Client: How does an antibody grip a sheet where exposed aromatic and aliphatic side chains sit beside a glutamate, ringed by polar loops and lysines? My target is a Streptomyces lipoprotein: MTFPAFRTYVTSLLTAGSLTAAAVSLTGCGLLGPSYDVKLEVAGPGSADIVYSFSGDNSGKTAVGQKLPWTKAQNVGFGFNEVSVNHPEPGTTCRIYVDDKLKDEQTKPDAKGYLSCYASLKR

The starting Fv, numbered sequentially along each chain, is: VH: EVQLVESGGGLVQPGGSLRLSCAASGFTIDDYAMHWVRQAPGKGLEWVAYINPDRDFTYYADSVKGRFTISADTSKNTAYLQMNSLRAEDTAVYYCARQPTRYSIIIVYLDYWGQGTLVTVSS VL: DIQMTQSPSSLSASVGDRVTITCRASQSIIFGVAWYQQKPGKAPKLLIYSASTLESGVPSRFSGSRSGTDFTLTISSLQPEDFATYYCQQFNGASGVTFGQGTKVEIK

In silico complex, binder last:
């Protein structure tokens, strides 16, 4: 898996989640394929404008002016999952959990000012 | 120095096929998402296709879906656009472009563009 | 699909003028738009991303701003090399990249 240099190693950061994970009990990937419980998380001070996408989504979704901490969970199949904040306030963190395991966590925006976490679920 | 050089354009009859190439230098295409954008003579810009850095997710404009295929060859540091079942309305200059937010499918803008290659579809 | 309505389609201005180009999104866009400059016979060049962030090497007379679904590119003092066509651009997942129709800035 190829990740940008700004990504935090999953096993090196043990952060206590400030949010309870939403339980997802149904397969969301359709026919007979594997399913994953994906949770997107943004933590930090104040509020943020959040853009996110789950596996199988046709477009990114927006969550404007969300009070942090913020979480969204969905049961999904193979695909690409992302949560992003443009020019976040200092202290803002994104996380993605897959089946309750932390798969990505970022605390520093990239060189263009985006704080982004993602998880690609491949066969 | 980042450069993108398109090639493979030319005159083709309706129903014909062409393969466009986008040779990259100054960066490794496996680290970036790549796009094709076209511009009909005297008209505005129209996005055509996207391929992610891992090369396992592609996306197409409705106008070309089913007829065009974006791909990449790591060993040649080159992206491609295979265009089949060409129509007169496909006549345009075709640009390839790089997305600096390497793993985002939501935060998309194009920081480097090639010079373009002209495709003319005419009887 | 998100549509971008760019206005005006063309304008005439003199060197030194303040020029404003507006792009309206049909839906809310959190991360804003990118702005590109294109000169005849050349590829587009990125000017601004995230609605207001200036790309490296772009002169400071260019600026971008957002008010709701209205995005504005401003050239504070137009220079001879700024006569070009300008495009706004956004992206929203499955529909792909969407460009505005373009604004041609011409010398008066």
């Amino acid at each position: 898996m190829t990740f940008p240099a700004f990504r935090t190693y999953v096993t090196s950061l043990l952060t206590a989640g400030s949010l309870t994970a939403a339980a997802v009990s149904l397969t969301g990937c359709g026919l007979l394929g594997p399913s994953y419980d994906v949770k997107l998380e943004v933590a930090g001070p104040g509020s943020a404008d959040i853009v996110y996408s789950f596996s199988g989504d046709n477009s990114g979704k927006t969550a404007v002016g969300q009070k942090l901490p913020w979480t969204k969970a969905q049961n999904v199949g193979f695909g690409f999952n992302e949560v992003s904040v443009n020019h976040p306030e200092p202290g803002t963190t994104c996380r993605i959990y897959v089946d309750d395991k932390l798969k990505d966590e970022q605390t520093k925006p990239d060189a263009k000012g985006y704080l982004s976490c993602y998880a690609s679920l491949k066969r | 120095e980042v450069q993108l050089v398109e090639s493979g354009g030319g005159l083709v009859q309706p129903g014909g096929s062409l393969r466009l190439s986008c040779a990259a230098s100054g960066f490794t295409i496996d680290d970036y998402a790549m796009h094709w954008v076209r511009q009909a003579p005297g008209k505005g810009l129209e996005w055509v296709a996207y391929i992610n850095p891992d090369r396992d997710f592609t996306y197409y404009a409705d106008s070309v879906k089913g007829r065009f295929t974006i791909s990449a060859d790591t060993s040649k540091n080159t992206a491609y656009l295979q265009m089949n079942s060409l129509r007169a309305e496909d006549t345009a200059v075709y640009y390839c472009a790089r997305q600096p937010t390497r793993y985002s499918i939501i935060i998309v803008y194009l920081d480097y563009w090639g010079q373009g290659t002209l495709v003319t579809v005419s009887s | 699909d998100i549509q971008m309505t760019q206005s005006p389609s063309s304008l005439s201005a003199s060197v030194g003028d303040r020029v404003t180009i507006t792009c309206r999104a049909s839906q809310s866009i959190i991360f804003g738009v990118a702005w590109y400059q294109q000169k005849p016979g050349k590829a587009p060049k990125l000017l601004i991303y995230s609605a207001s962030t200036l790309e490296s090497g772009v002169p400071s007379r260019f600026s971008g701003s957002r008010s709701g679904t209205d995005f504005t590119l401003t050239i504070s003092s137009l220079q001879p090399e700024d006569f070009a066509t300008y495009y706004c651009q956004q992206f929203n997942g499955a529909s792909g990249v969407t460009f505005g129709q373009g604004t041609k800035v011409e010398i008066k």

Consultant: It has to cover the nonpolar patches while satisfying the polar groups between them. All structures and outcomes here are computed predictions about the interface, not measurements. I call antibody residues heavy or light.

Client: What does heavy S104Y do? That CDR-H3 serine hydrogen-bonds to target E82.

Consultant: Predicted binding is about unchanged, so the starting design remains our template. In a shifted pose, tyrosine lies against target F80 and E82 and bonds to E82 through its backbone. The added packing may just offset the lost serine bond.

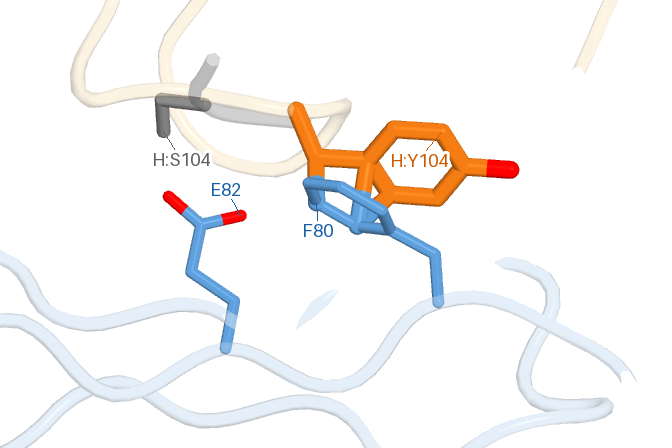
Heavy S104Y beside target F80 and E82, with the old side chain gray, the new one orange and the target blue. Dashes in these pictures mark polar contacts in a single prediction; the text goes by what most predictions agree on, which may be fewer bonds.

Client: And light F31Y+Y49H? The phenylalanine covers target V51, S84, V85, N86 and Y114, and the framework tyrosine meets target K112.

Consultant: The variant comes out about level, and the template stays. As the pose moves, light Y31 keeps only target V51, while light H49 turns to target Y114. Gains elsewhere, including a salt bridge from heavy D111 to target K112, may compensate.

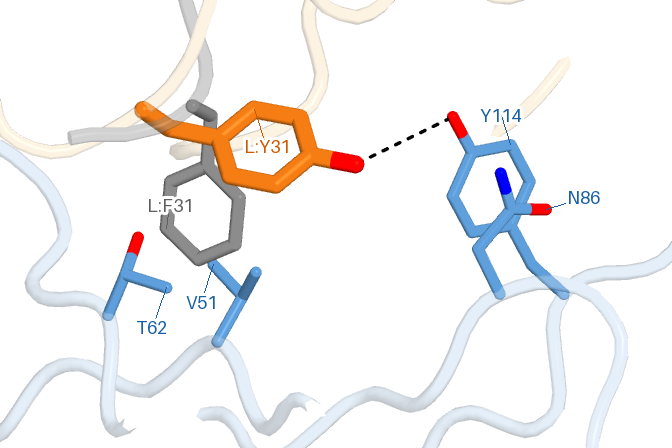
Light F31Y near target V51, T62, N86 and Y114.

Client: What about heavy I105F+I107P? Heavy I105 touches target F80 and bonds through its backbone to E82, while heavy I107 rests on target Y114.

Consultant: The pair is expected to hurt and is dropped. No reliable pose emerges. Proline could distort CDR-H3, or phenylalanine could crowd it, but their effects cannot be separated.

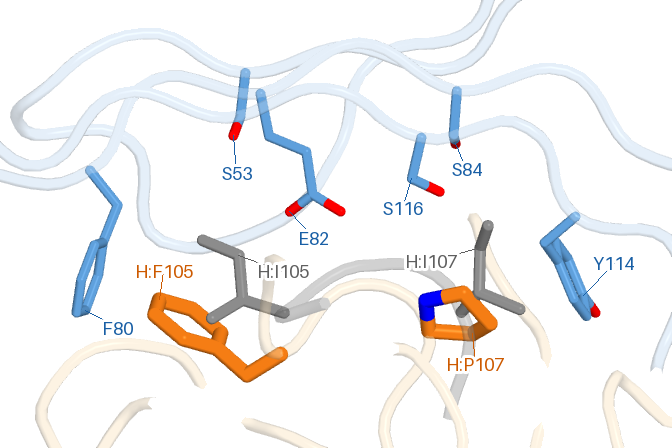
Heavy I105F+I107P with target F80, E82 and Y114.

Client: Consider light I30T+E55R. The isoleucine contacts target D49, V51, T62 and V64, and the glutamate forms a salt bridge with target K112.

Consultant: It comes out behind in the prediction, with its placement uncertain. Arginine would put a positive charge near that lysine, and threonine offers less nonpolar surface, so either could contribute.

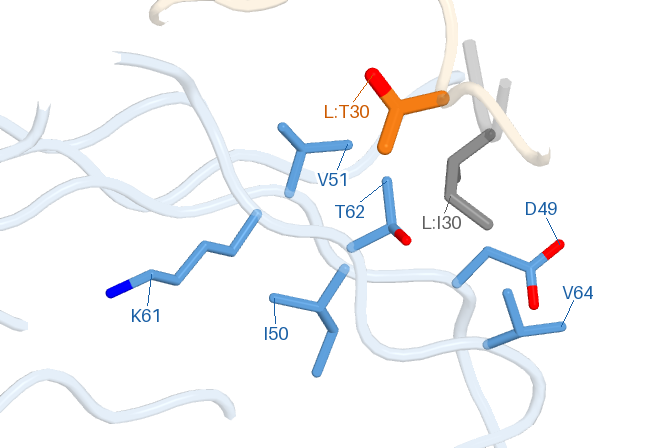
Light I30T among target D49, V51, T62 and V64.

Client: How does heavy R102E+I107V fare? The arginine has no steady target contact, and the isoleucine lies on target Y114.

Consultant: Predicted binding is reduced. The geometry is too uncertain to read, though valine may cover the ring less well, and the charge reversal may disturb the loop.

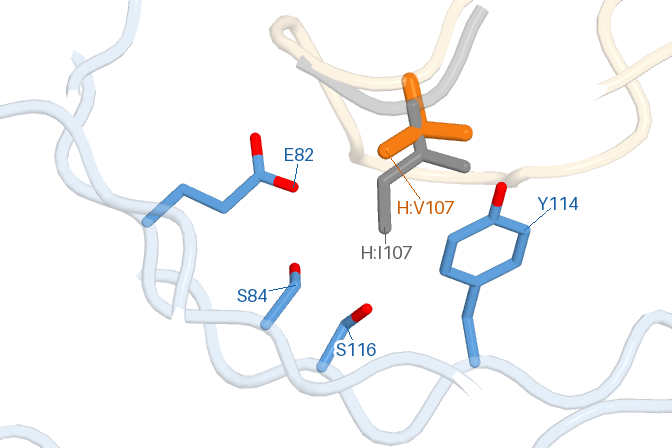
Heavy I107V near target E82, S84, Y114 and S116.

Client: What of light F31Y+A94G? The phenylalanine covers the patch around target V51, and the CDR-L3 alanine touches target N58.

Consultant: It roughly ties by the score, so neither mutation is kept. The pose shifts, tyrosine again holds only V51, and glycine scarcely reaches N58. Heavy S104 gains target Y118, but other CDR-H3 contacts with target K112 and Y114 go. The contacts do not explain why this costs so little.

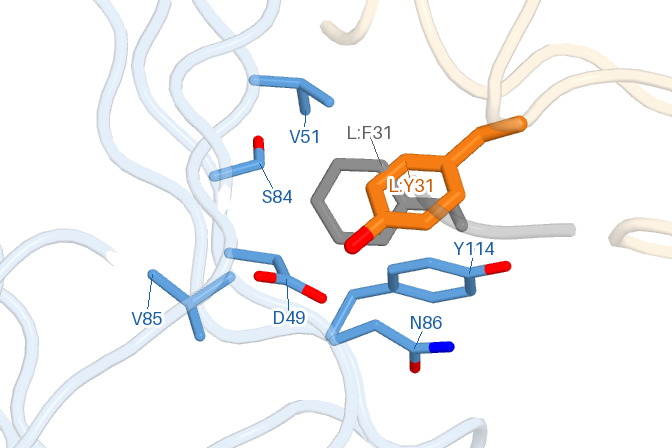
Light F31Y facing target V51, S84, V85, N86 and Y114.

Client: And light A94L alone, replacing that alanine beside target N58?

Consultant: This comes out far ahead in the prediction and becomes the template. The pose shifts, and main-chain hydrogen bonds join light L94 to target N58 and light N92 to target G60. Heavy Y59 also reaches N58, and heavy S104 meets target Y118, although heavy Y109 loosens from target K112 and Y114. Since leucine bonds through its backbone, its bulk probably helps indirectly, by seating CDR-L3 against the target loop.

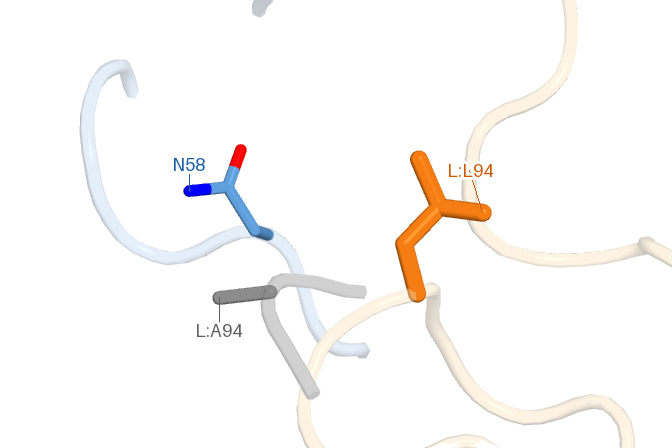
Light A94L next to target N58.

Client: On that template, what does light I30D do? The isoleucine sits against target D49, V51, T62 and V64.

Consultant: The variant is inferior by the score. Aspartate finds no steady partner, light F31 loses target S84 and V85, and heavy I106 loses its backbone bond to target E82. A carboxylate probably suits neither the valines nor the like charge of D49. The threonine variant is also consistent with a nonpolar preference here.

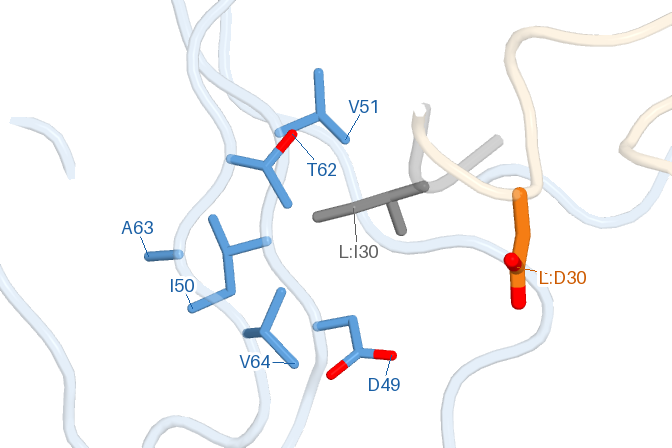
Light I30D among target D49, V51, T62 and V64.

Client: What about heavy F57L+Y109I? The CDR-H2 phenylalanine contacts target F80, and the tyrosine now only grazes target K112 and Y114.

Consultant: Little difference is expected, and the template stands. Leucine keeps F80, isoleucine settles on Y114, and heavy D111 pairs with K112. However, light L94 and S95 lose their main-chain bonds to target N58, so gains and losses may cancel.

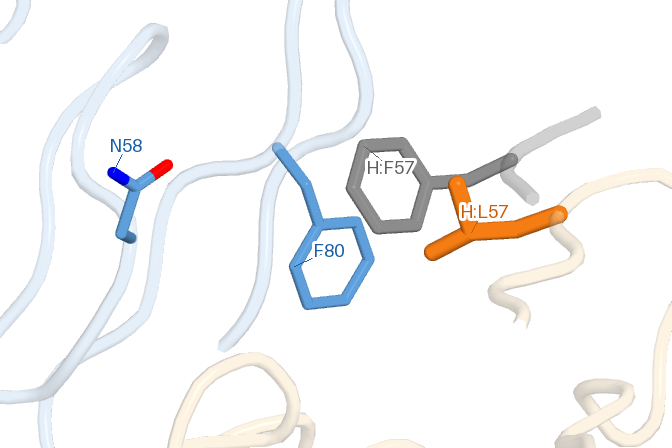
Heavy F57L with target N58 and F80.

Client: And heavy Y103L+I105T? The tyrosine leans on target Y118, and the isoleucine has its contact with target F80 and backbone bond to E82.

Consultant: That variant falls behind in the prediction. Leucine still reaches Y118. Threonine adds a hydrogen bond to E82 but gives up F80, and heavy I106 loses its own bond to E82. The new polar contact may not repay the lost packing, though neither mutation is isolated.

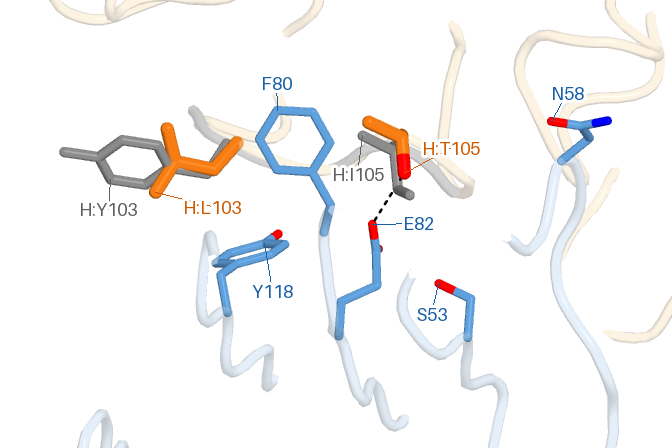
Heavy Y103L+I105T beside target F80, E82 and Y118.

Client: What happens with light L94S, where leucine's backbone bonds to target N58?

Consultant: Predicted binding is greatly reduced, so leucine stays. Serine hardly meets N58, heavy Y59 leaves it, and the bond from light N92 to target G60 disappears. Serine has the same backbone groups, which supports the idea that the larger nonpolar side chain positions the loop.

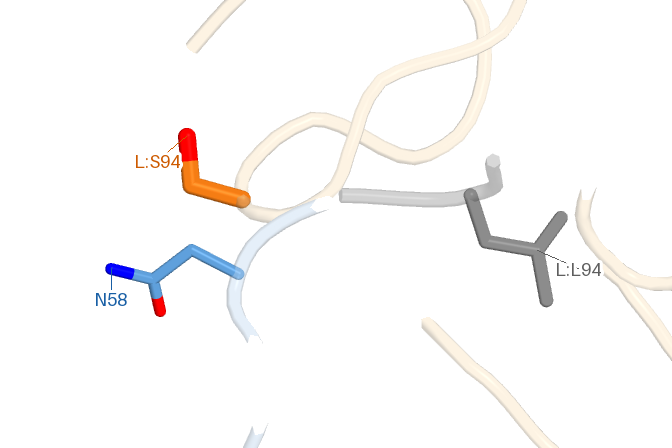
Light L94S next to target N58.

Client: How about heavy R55M+Y109F? The CDR-H2 arginine has no steady partner, and the tyrosine just brushes target K112 and Y114.

Consultant: Together they are expected to help, and both enter the template. Phenylalanine packs against K112 and Y114, while methionine makes no lasting contact. Losing the hydroxyl may let the ring settle closer, but removing the arginine's charge could matter too.

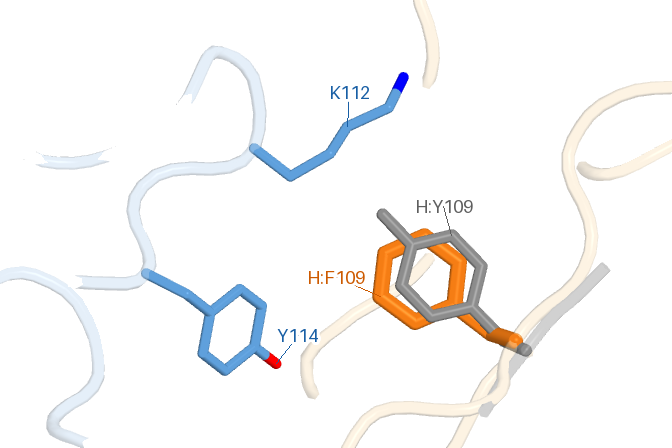
Heavy Y109F with target K112 and Y114.

Client: What of heavy P53T + light F31K? The proline makes no steady target contact, and the phenylalanine covers target V51, S84, V85, N86 and Y114.

Consultant: Predicted binding is improved, and both are carried forward. Lysine leaves the old patch, hydrogen-bonds to the backbone of target S59 and G60, and lies along G60 and K61. Heavy M55 now meets target F80, Y118 and S120. Lysine's ammonium group plausibly suits the loop's carbonyls, while replacing proline may let CDR-H2 rearrange, so the credit belongs to the pair.

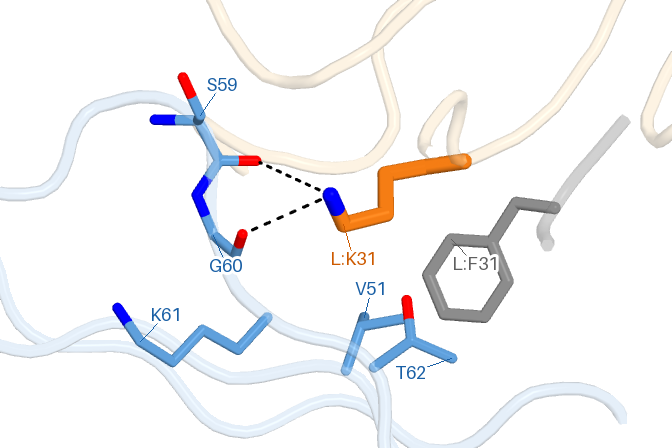
Light F31K near target V51, S59, G60 and K61.

Client: And heavy T101L + light V33L? The threonine touches target Y114 and bonds through its backbone to Y118. The valine has no steady target contact.

Consultant: The variant is far inferior by the score and is set aside. Without a dependable pose, this result alone cannot show which mutation is responsible.

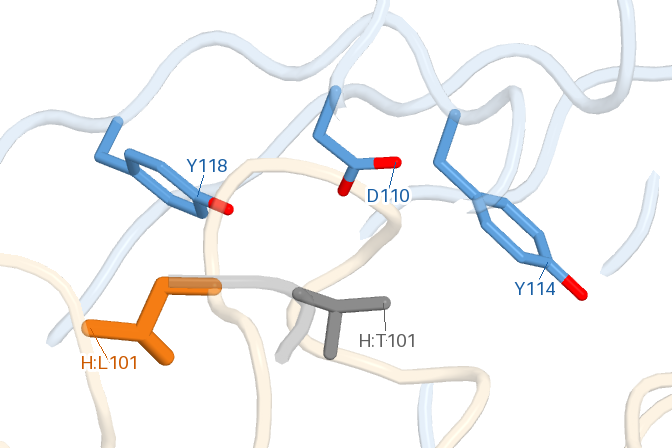
Heavy T101L with target D110, Y114 and Y118.

Client: What about heavy D30S+T101L? The CDR-H1 aspartate has no regular partner, and the threonine engages target Y114 and Y118.

Consultant: It lands far behind in the prediction. Leucine retains Y114, but the pose moves and the bond to Y118 is gone. Heavy M55 also comes away from target Y118 and S120.

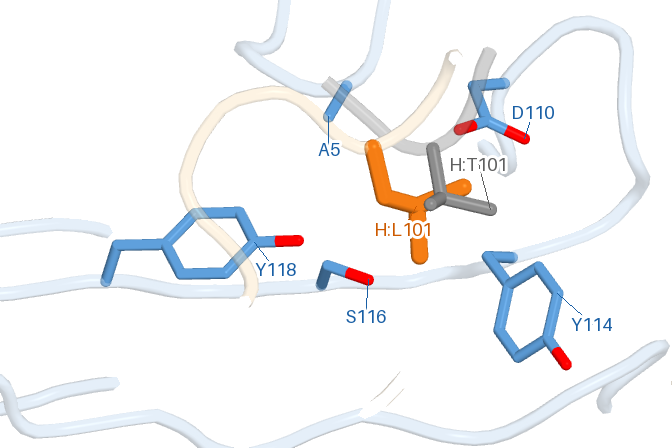
Heavy T101L near target D110, Y114, S116 and Y118.

Client: And heavy T101L by itself, starting from those same contacts with target Y114 and Y118?

Consultant: It is expected to hurt badly, so this mutation alone is enough for a large loss. Leucine keeps Y114 in a shifted pose but loses the backbone bond to Y118, as does heavy S104. Heavy M55 loses Y118 too. Compact threonine probably allows a loop position that leucine cannot adopt.

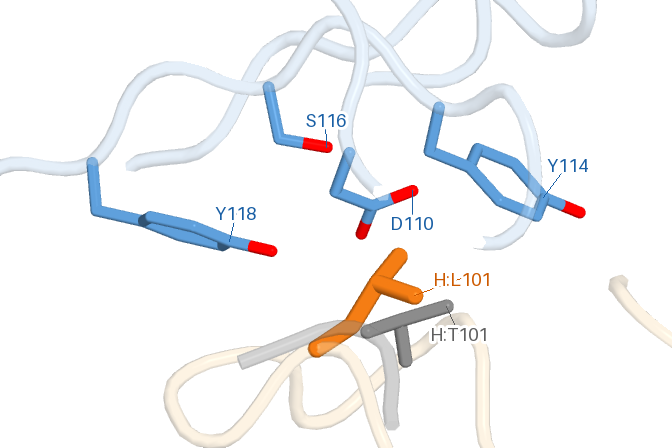
Heavy T101L beside target Y114, S116 and Y118.

Client: Which design is best overall?

Consultant: The template carrying heavy P53T+R55M+Y109F and light F31K+A94L. It is far ahead of the start in the prediction, with a confidently modelled interface: VH: EVQLVESGGGLVQPGGSLRLSCAASGFTIDDYAMHWVRQAPGKGLEWVAYINTDMDFTYYADSVKGRFTISADTSKNTAYLQMNSLRAEDTAVYYCARQPTRYSIIIVFLDYWGQGTLVTVSS VL: DIQMTQSPSSLSASVGDRVTITCRASQSIIKGVAWYQQKPGKAPKLLIYSASTLESGVPSRFSGSRSGTDFTLTISSLQPEDFATYYCQQFNGLSGVTFGQGTKVEIK

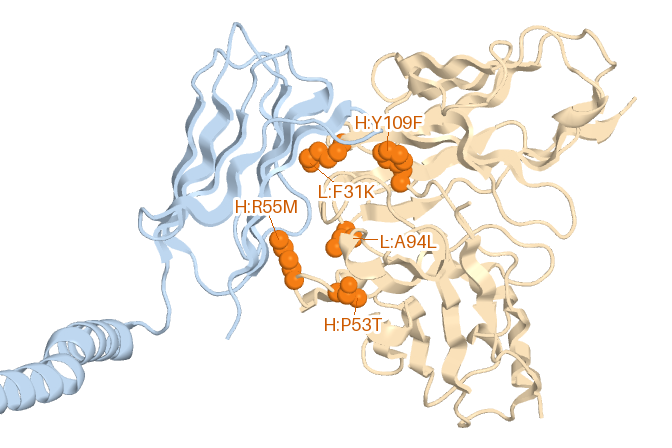
The whole final complex, with the target pale blue, the binder pale orange and side chains that differ from the start as orange spheres.

Client: So what does this target want from a binder?

Consultant: The predictions favor nonpolar packing across the sheet, held in place by hydrogen bonds. In CDR-H3, that means isoleucines at heavy 105 to 107 over target F80, V51 and Y114, compact threonine at heavy 101 beside target Y114 and Y118, and bonds to target E82. Phenylalanine at heavy 109, methionine at heavy 55 and threonine at heavy 53 are favored, though only as parts of paired mutations.

At the target loop from N58 to G60, they favor bonds to the backbone. Leucine at light 94 gives the clearest gain, and lysine at light 31 fits there too, again on paired evidence. They also favor keeping light 30 nonpolar and, less certainly, light 55 acidic opposite target K112.

They argue against leucine at heavy 101, serine at light 94 and aspartate at light 30, and more tentatively against replacing heavy I105 or I107.